# Mutating a minibinder against bacterial chorismate mutase

The target was a bacterial chorismate mutase.

Target sequence: MAAKKNDKDQHVRELEALRRRIDDLDARLLRLLNERARYSAAIGTLKTEKKLPIYDPDREETIFKRLVELNTGPLSGKAVIRLFERIIDESRLLQKHISLGLEEEVGRL

Starting binder: MSRRERRRKRRRFRRLLRRILREAERGDFEGAIELFSALARIGLDYDDNRDYEEALEAFERIKRVPGISEDVRNAARIFQLRIRRRLAE

Co-folded model of the target and the binder:
């Protein structure tokens, strides 16, 4: 008779349940990040057409101020800002890639 | 991140920042912007406030290049704001 102990099974199930919850949240985060990226790409097209700068310090500061005000934790305001620095930097690269993508296709002849 | 990896990133950041200044001084603002994208990927994980202060001075020199493009000036300003925020923490 080699039945598992109930507390080991409960511990494993609890860990697996938390991991499944995190996996679901990661999928939702990715969908939101890509939705944000689509709007950032549209903004990049407009900036290219109107010859506006891609770097916008006032907008970046506005984003951070708003996010710190919205933040309820457990992430610190410092952590939120650092995460969004990455998001904004990647969005800026996407905007630049879109601007250069038309030139690259033409350059291929 | 290990201390050795952090030192290597710091040296890359400083070298790249000096190159951005040279490109801006030559009037190659598109080249400077390309290098700012690379700089952003290295990040701002400095151990030492002296490195932050040196970077702030370098970005100020970039902003003061005669005829600097708005995009290069704004890129330098963003890094200065990010560094100042870290120093206040």
């Amino acid at each position: 008779m080699a039945a598992k102990k109930n507390d080991k099974d409960q511990h494993v199930r609890e860990l697996e349940a938390l991991r499944r919850r995190i996996d679901d949240l990661d999928a939702r985060l990715l969908r939101l990040l890509n939705e944000r990226a689509r709007y950032s790409a549209a903004i990049g097209t407009l900036k290219t057409e109107k010859k506006l700068p891609i770097y916008d310090p006032d907008r970046e500061e506005t984003i951070f101020k708003r996010l710190v005000e919205l933040n309820t934790g457990p992430l610190s305001g410092k952590a939120v800002i650092r995460l969004f620095e990455r998001i904004i930097d990647e969005s800026r690269l996407l905007q630049k890639h879109i601007s250069l993508g038309l030139e690259e296709e033409v350059g291929r002849l | 991140m290990s201390r050795r990896e952090r030192r290597r990133k710091r040296r890359r950041f400083r070298r790249l920042l000096r190159r951005i200044l040279r490109e801006a001084e030559r009037g190659d603002f598109e080249g400077a912007i390309e290098l700012f994208s690379a700089l952003a990927r290295i990040g701002l994980d400095y151990d030492d406030n002296r490195d932050y202060e040196e970077a702030l001075e370098a970005f100020e020199r970039i902003k003061r290049v005669p005829g600097i493009s708005e995009d290069v000036r704004n890129a330098a300003r963003i890094f200065q704001l990010r560094i100042r925020r870290r120093l206040a923490e």

None of these binders was made or assayed; all structures and binding effects are predictions.

## 1. p.Ser37Met + p.Ser69Asp

Binder Ser37, in helix 2, only grazed target Tyr55, Leu93 and Lys96, while loop residue Ser69 made no steady contact. In this binder, the pair was predicted to boost binding, and the mutant became the reference.

Met37 packed against target Arg92, Leu93 and Lys96, and binder Glu30 gained a salt bridge to Lys96. Asp69 stayed uninvolved. Methionine's longer, nonpolar chain plausibly filled space that serine could not, though it was not tried alone.

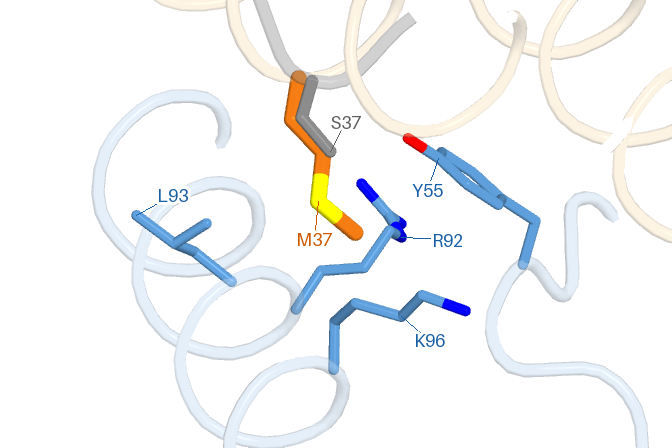
The site of p.Ser37Met with target Tyr55, Arg92, Leu93 and Lys96; close-ups show the old side chain gray, the new orange and target residues blue. Each close-up shows one of several predicted models, with close polar atoms joined by dashes; only those that persist from model to model count as bonds in the text.

## 2. p.Asp71Tyr + p.Arg82Asn

Both sites lay in binder helix 4. Asp71 rested on the target's Pro53–Tyr55 loop and hydrogen-bonded to its backbone. Arg82 formed salt bridges with target Glu60 and Asp89 and packed on Glu85, despite the like charge of nearby Arg92. With these mutations introduced, the computed verdict was severe impairment.

No reliable complex emerged. Losing charges suited to the backbone amides and the acidic patch could explain this.

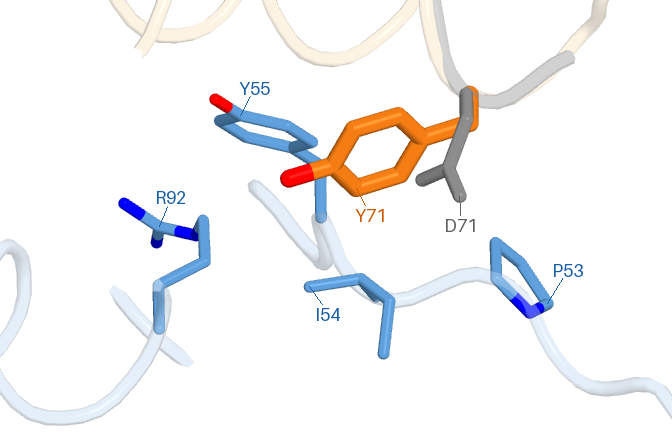
p.Asp71Tyr laid onto the reference pose, beside target Pro53, Ile54, Tyr55 and Arg92.

## 3. p.Arg82Ala + p.Glu89Arg

Besides removing Arg82 from the acidic patch, this mutant reversed the charge of binder Glu89, a loop residue paired with target Lys78 and Arg82. Predicted binding worsened sharply.

The binder found no convincing placement. Alanine cannot form salt bridges, and Arg89 would probably face repulsion from the basic target residues.

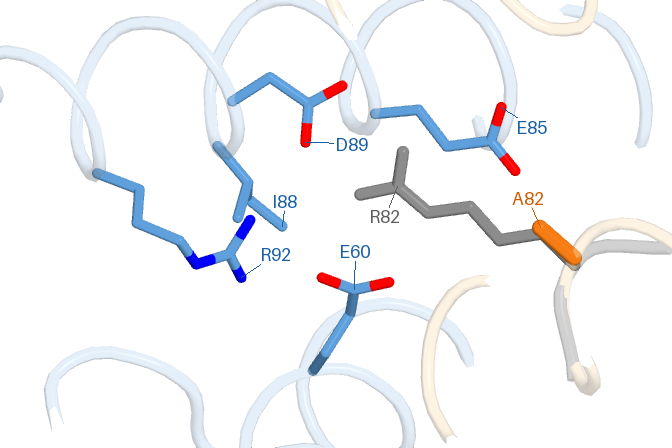
p.Arg82Ala superposed on the reference pose, with target Glu60, Glu85, Ile88, Asp89 and Arg92.

## 4. p.Arg41Pro + p.Asp71Glu + p.Ile78Val

Binder Arg41, in helix 2, paired with target Glu90, and Asp71 held the target loop. Ile78, in helix 4, packed on target Tyr55, Pro57 and Glu60. Together, the mutations left predicted binding essentially unaltered, and the reference stood.

Glu71 preserved the backbone hydrogen bonds, presumably because it kept a carboxylate. Pro41 lost the salt bridge and Val78 no longer reached Glu60, suggesting that those contacts were dispensable here.

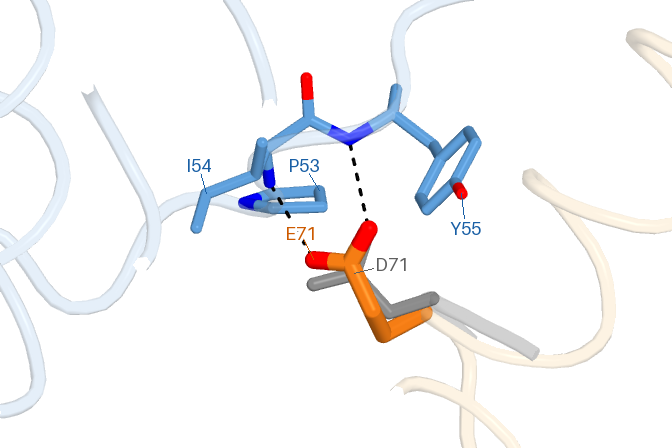
p.Asp71Glu beside target Pro53, Ile54 and Tyr55.

## 5. p.Met37Trp + p.Arg77Asn + p.Arg82His

Binder Met37 lay against target Arg92, Leu93 and Lys96. Arg77, in helix 4, touched target Pro57 and paired with Asp58, while Arg82 bridged Glu60 and Asp89. The predicted verdict was major impairment.

The complex could not be modelled with confidence. Neither asparagine nor the mostly neutral histidine replaces arginine's charge, and tryptophan may have crowded the interface.

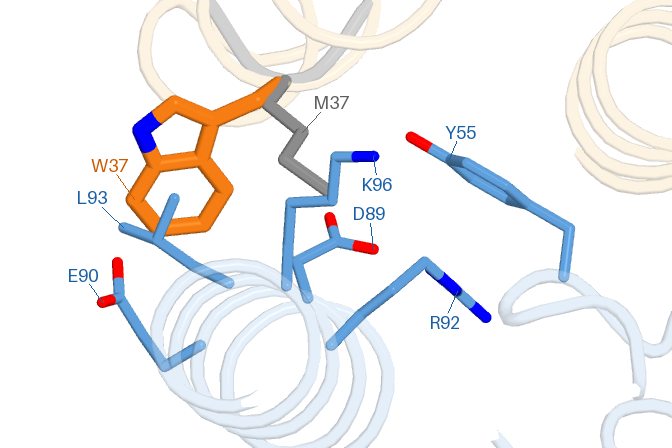
p.Met37Trp overlaid on the reference pose, with target Tyr55, Asp89, Glu90, Arg92, Leu93 and Lys96.

## 6. p.Ala40Tyr + p.Arg85Trp

Binder Ala40, in helix 2, touched target Asp89 and hydrogen-bonded through its backbone to target Arg86. Binder Arg85, in helix 4, paired with target Glu61 and Glu85 and packed on Phe64 and Ile81. Modelled binding with this pair worsened greatly.

Tyr40 added contact with target Tyr55, and Trp85 lay on target Phe64, Lys65, Val68 and Ile81. However, Arg85's salt bridges disappeared, as did those of binder Glu30 and Arg41. Extra packing apparently did not repay the lost charge pairing.

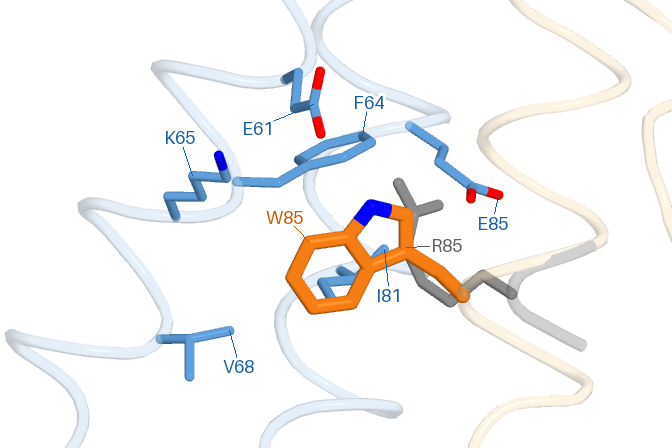
p.Arg85Trp among target Glu61, Phe64, Lys65, Val68, Ile81 and Glu85.

## 7. p.Asn74Phe + p.Arg82Asn

Binder Asn74, in helix 4, hydrogen-bonded to the backbone of target Tyr55 and packed on Tyr55 and Pro57; Arg82 served the acidic patch. In this binder, the mutations were predicted to reduce binding drastically.

No dependable pose resulted. Phenylalanine's ring cannot make that hydrogen bond, but the repeated loss of Arg82 might have sufficed.

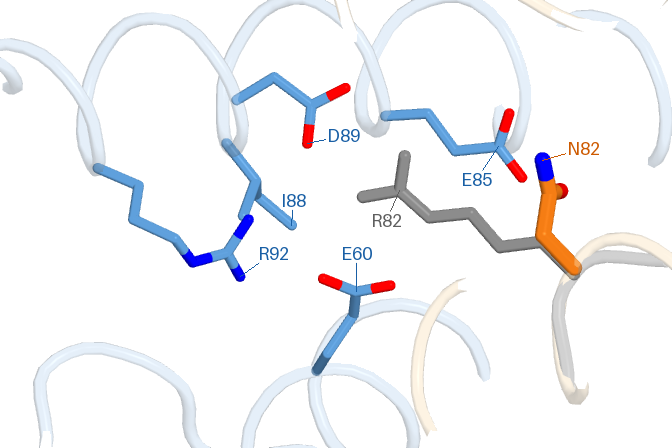
p.Arg82Asn placed on the reference pose, with target Glu60, Glu85, Ile88, Asp89 and Arg92.

## 8. p.Phe36Trp + p.Asp71Ile

Binder Phe36, in helix 2, just brushed target Tyr55, whose backbone Asp71 bound along with that of Ile54. With both replaced, the computed verdict was severe impairment.

The pose became uncertain. Isoleucine, like tyrosine earlier, lacks the carboxylate shared by aspartate and the tolerated glutamate. That is a likely cause, although the larger Trp36 may have contributed.

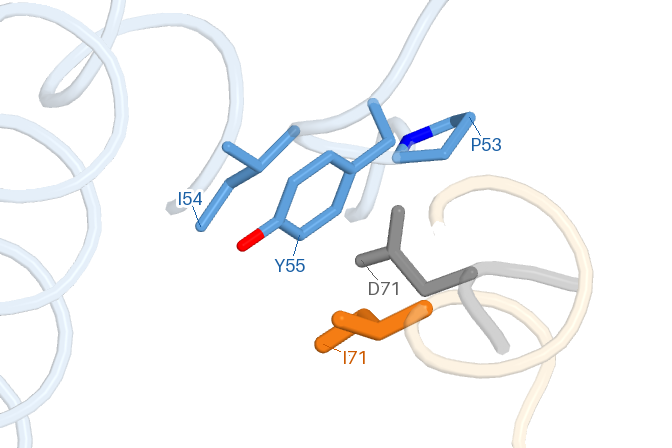
p.Asp71Ile beside target Pro53, Ile54 and Tyr55.

## 9. p.Tyr46Asn + p.Leu81Asn

Binder Tyr46, in a loop, had no lasting target contact, and Leu81, in helix 4, packed on target Glu61. Predicted binding improved, making this mutant the reference.

Asn81 still touched Glu61, and Asn46 remained free. Binder Met37 lost target Leu93, and Arg41 lost its salt bridge. A polar amide may suit a glutamate neighbor, but the contacts did not explain the gain.

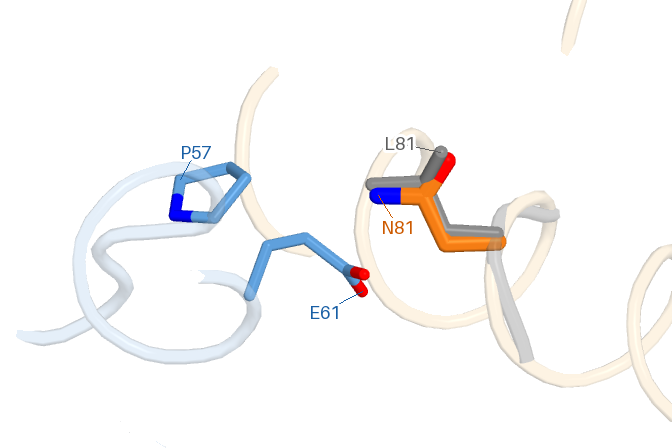
p.Leu81Asn with target Pro57 and Glu61.

## 10. p.Ala40Arg + p.Arg82Leu

Binder Ala40 and Arg82 both met target Asp89, with Arg82 also bridging to Glu60. In this binder, the pair greatly reduced predicted binding.

Arg40 formed a salt bridge with target Asp89 but lost the backbone hydrogen bond and sat near the like charge of target Arg86. Leu82 kept only its packing on target Glu85. A positive charge at position 40 apparently could not substitute for the one at 82.

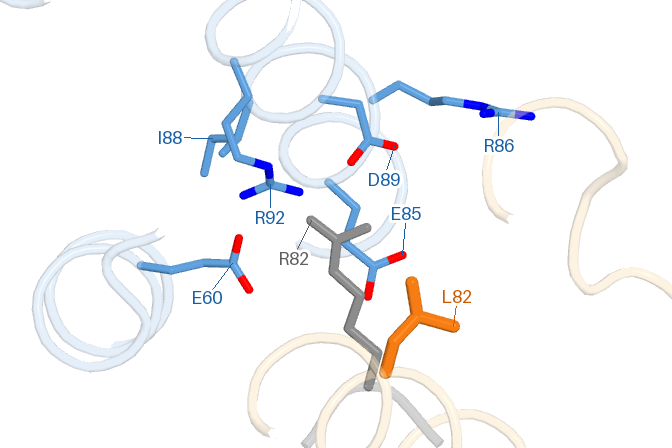
p.Arg82Leu with target Glu60, Glu85, Arg86, Ile88, Asp89 and Arg92.

## 11. p.Ile33Ala + p.Asn74Ser

Binder Ile33, in helix 2, packed on target Tyr55, and Asn74 bonded to that residue's backbone. Once both were shortened, the modelled verdict was heavy impairment.

Ala33 hardly reached Tyr55. Ser74 kept its packing but lost the hydrogen bond, and binder Arg77 let go of target Asp58. The mutations probably loosened the hold on both the ring and backbone of Tyr55.

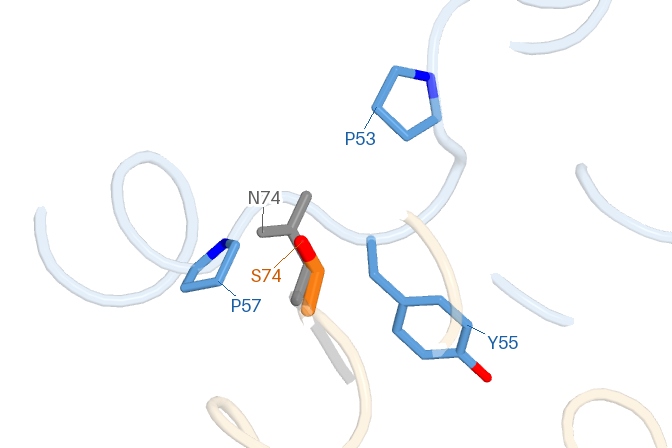
p.Asn74Ser beside target Pro53, Tyr55 and Pro57.

## 12. p.Arg85Lys + p.Arg86Met

Binder Arg85 paired with target Glu61 and Glu85. Its helix 4 neighbor Arg86 also paired with that Glu85, while resting against the like-charged target Arg82. Computed binding worsened steeply.

No trustworthy arrangement was found. Lysine keeps the charge but lacks arginine's broad hydrogen-bonding group, and methionine is neutral, so the hold on the glutamates probably suffered.

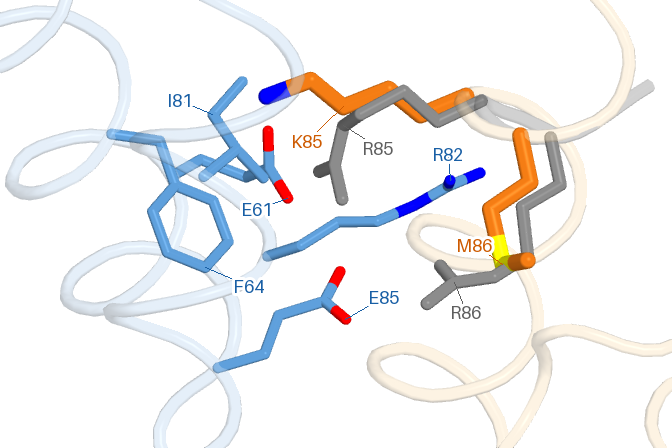
p.Arg85Lys + p.Arg86Met laid onto the reference pose, with target Glu61, Phe64, Ile81, Arg82 and Glu85.

## 13. p.Ala40Glu + p.Ile78Trp

Binder Ala40 sat against target Asp89, and Ile78 against target Tyr55, Pro57 and Glu60. The mutations were predicted to reduce binding severely.

Glu40 bonded to target Tyr55 and Arg92 but approached the like-charged Asp89. Trp78 packed on Tyr55 and Arg92 and hydrogen-bonded to Glu60. Meanwhile, binder Ile33 lost its packing on Tyr55, and Asp71 its hydrogen bond there, suggesting that the added bulk disturbed the fit around the loop.

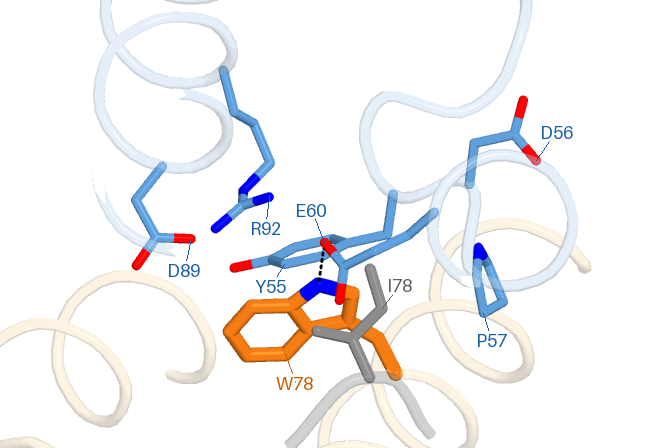
p.Ile78Trp with target Tyr55, Asp56, Pro57, Glu60, Asp89 and Arg92.

## 14. p.Ala75Arg + p.Arg82Lys

Binder Ala75, in helix 4, packed on target Tyr55, while Arg82 spanned target Glu60 and Asp89. With these substitutions, the predicted verdict was major impairment.

The binder had no well-defined placement. Lysine may span the acids less well, but Arg75 could equally have crowded Tyr55, so the need for arginine itself at 82 remained unproven.

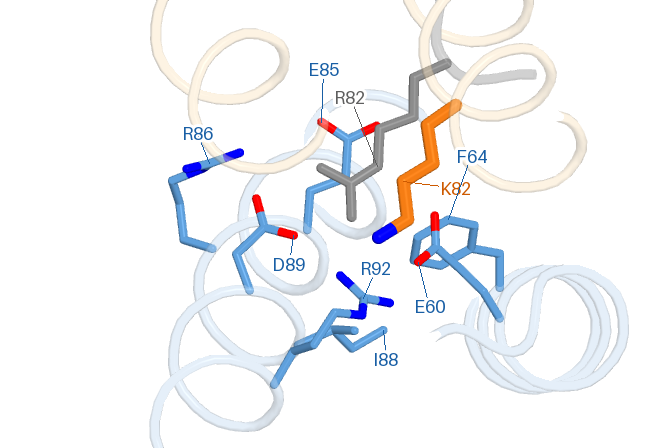
p.Arg82Lys superposed on the reference pose, with target Glu60, Phe64, Glu85, Arg86, Ile88, Asp89 and Arg92.

## 15. p.Phe36Tyr + p.Ala75Ser

Binder Phe36 skimmed target Tyr55 and Ala75 packed on it; each gained a hydroxyl. Predicted binding worsened dramatically.

No credible complex formed. These surroundings may accommodate polar groups poorly, or the binder's own packing may have suffered.

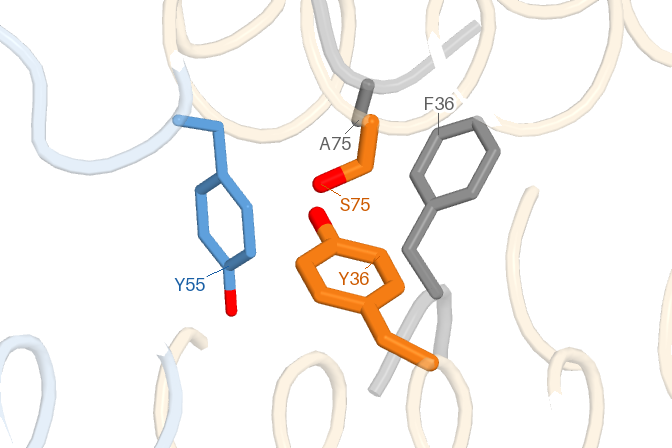
p.Phe36Tyr + p.Ala75Ser beside target Tyr55.

## 16. p.Glu23Ala + p.Glu57Ala + p.Ile78Leu

Binder Glu23 and Glu57, in helices 1 and 3, made no steady target contact; Ile78 touched target Tyr55, Pro57 and Glu60. In this binder, the combination boosted predicted binding and became the reference.

Leu78 kept Pro57 and Glu60 but left Tyr55, and binder Asp45 gained a salt bridge with target Arg82. Neither alanine engaged the target. The new bridge may have helped, as may the helix-favoring tendencies of alanine and leucine, but no mutation could be singled out.

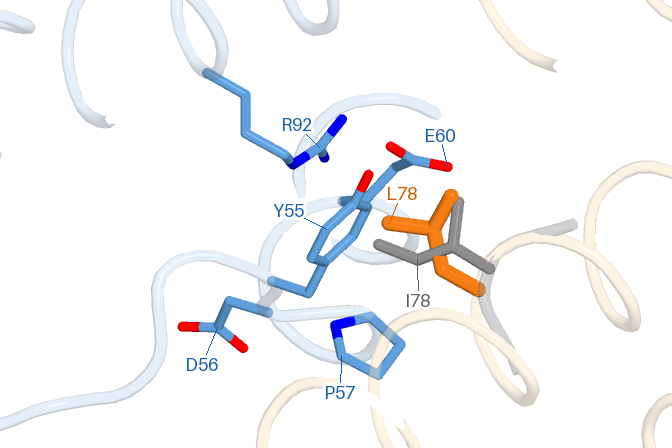
p.Ile78Leu with target Tyr55, Asp56, Pro57, Glu60 and Arg92.

## The resulting binder and the target's preferences

Mutant 16 was the best overall, with a confidently modelled interface and far better predicted binding than the start. It carried p.Glu23Ala + p.Ser37Met + p.Tyr46Asn + p.Glu57Ala + p.Ser69Asp + p.Ile78Leu + p.Leu81Asn.

Final binder: MSRRERRRKRRRFRRLLRRILRAAERGDFEGAIELFMALARIGLDNDDNRDYEEALAAFERIKRVPGIDEDVRNAARLFQNRIRRRLAE

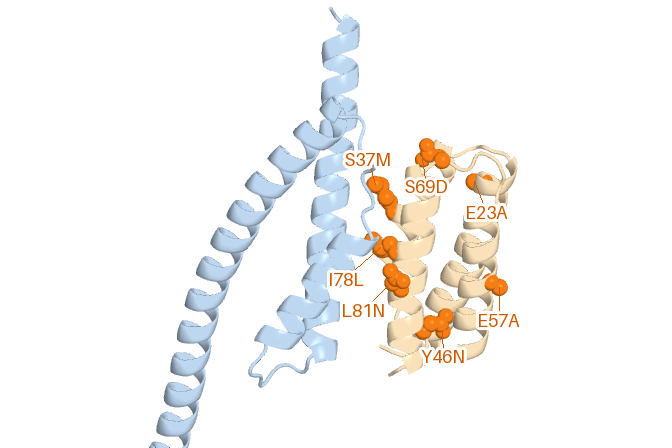
The final complex, with the target pale blue, the binder pale orange and side chains differing from the start as orange spheres.

Since mutations always came in groups, each position's preference remains an inference. Around target Pro53–Pro57, the predictions favored a binder with a carboxylate at 71 and asparagine at 74 to bind the backbone. They also favored nonpolar Ile33, Phe36 and Ala75 near Tyr55, and a modest aliphatic side chain at 78.

Facing the target's acidic residues, they favored binder arginines at 77, 82, 85 and 86; every mutant lacking Arg82 fared far worse. Opposite target Lys96 and Arg82, the best design placed acidic Glu30, Asp45 and Glu89, with Met37 also packing on Lys96. The predictions argued against large side chains at binder positions 40, 75 and 78, added hydroxyls at 36 and 75, and trading salt bridges or backbone hydrogen bonds for bulk.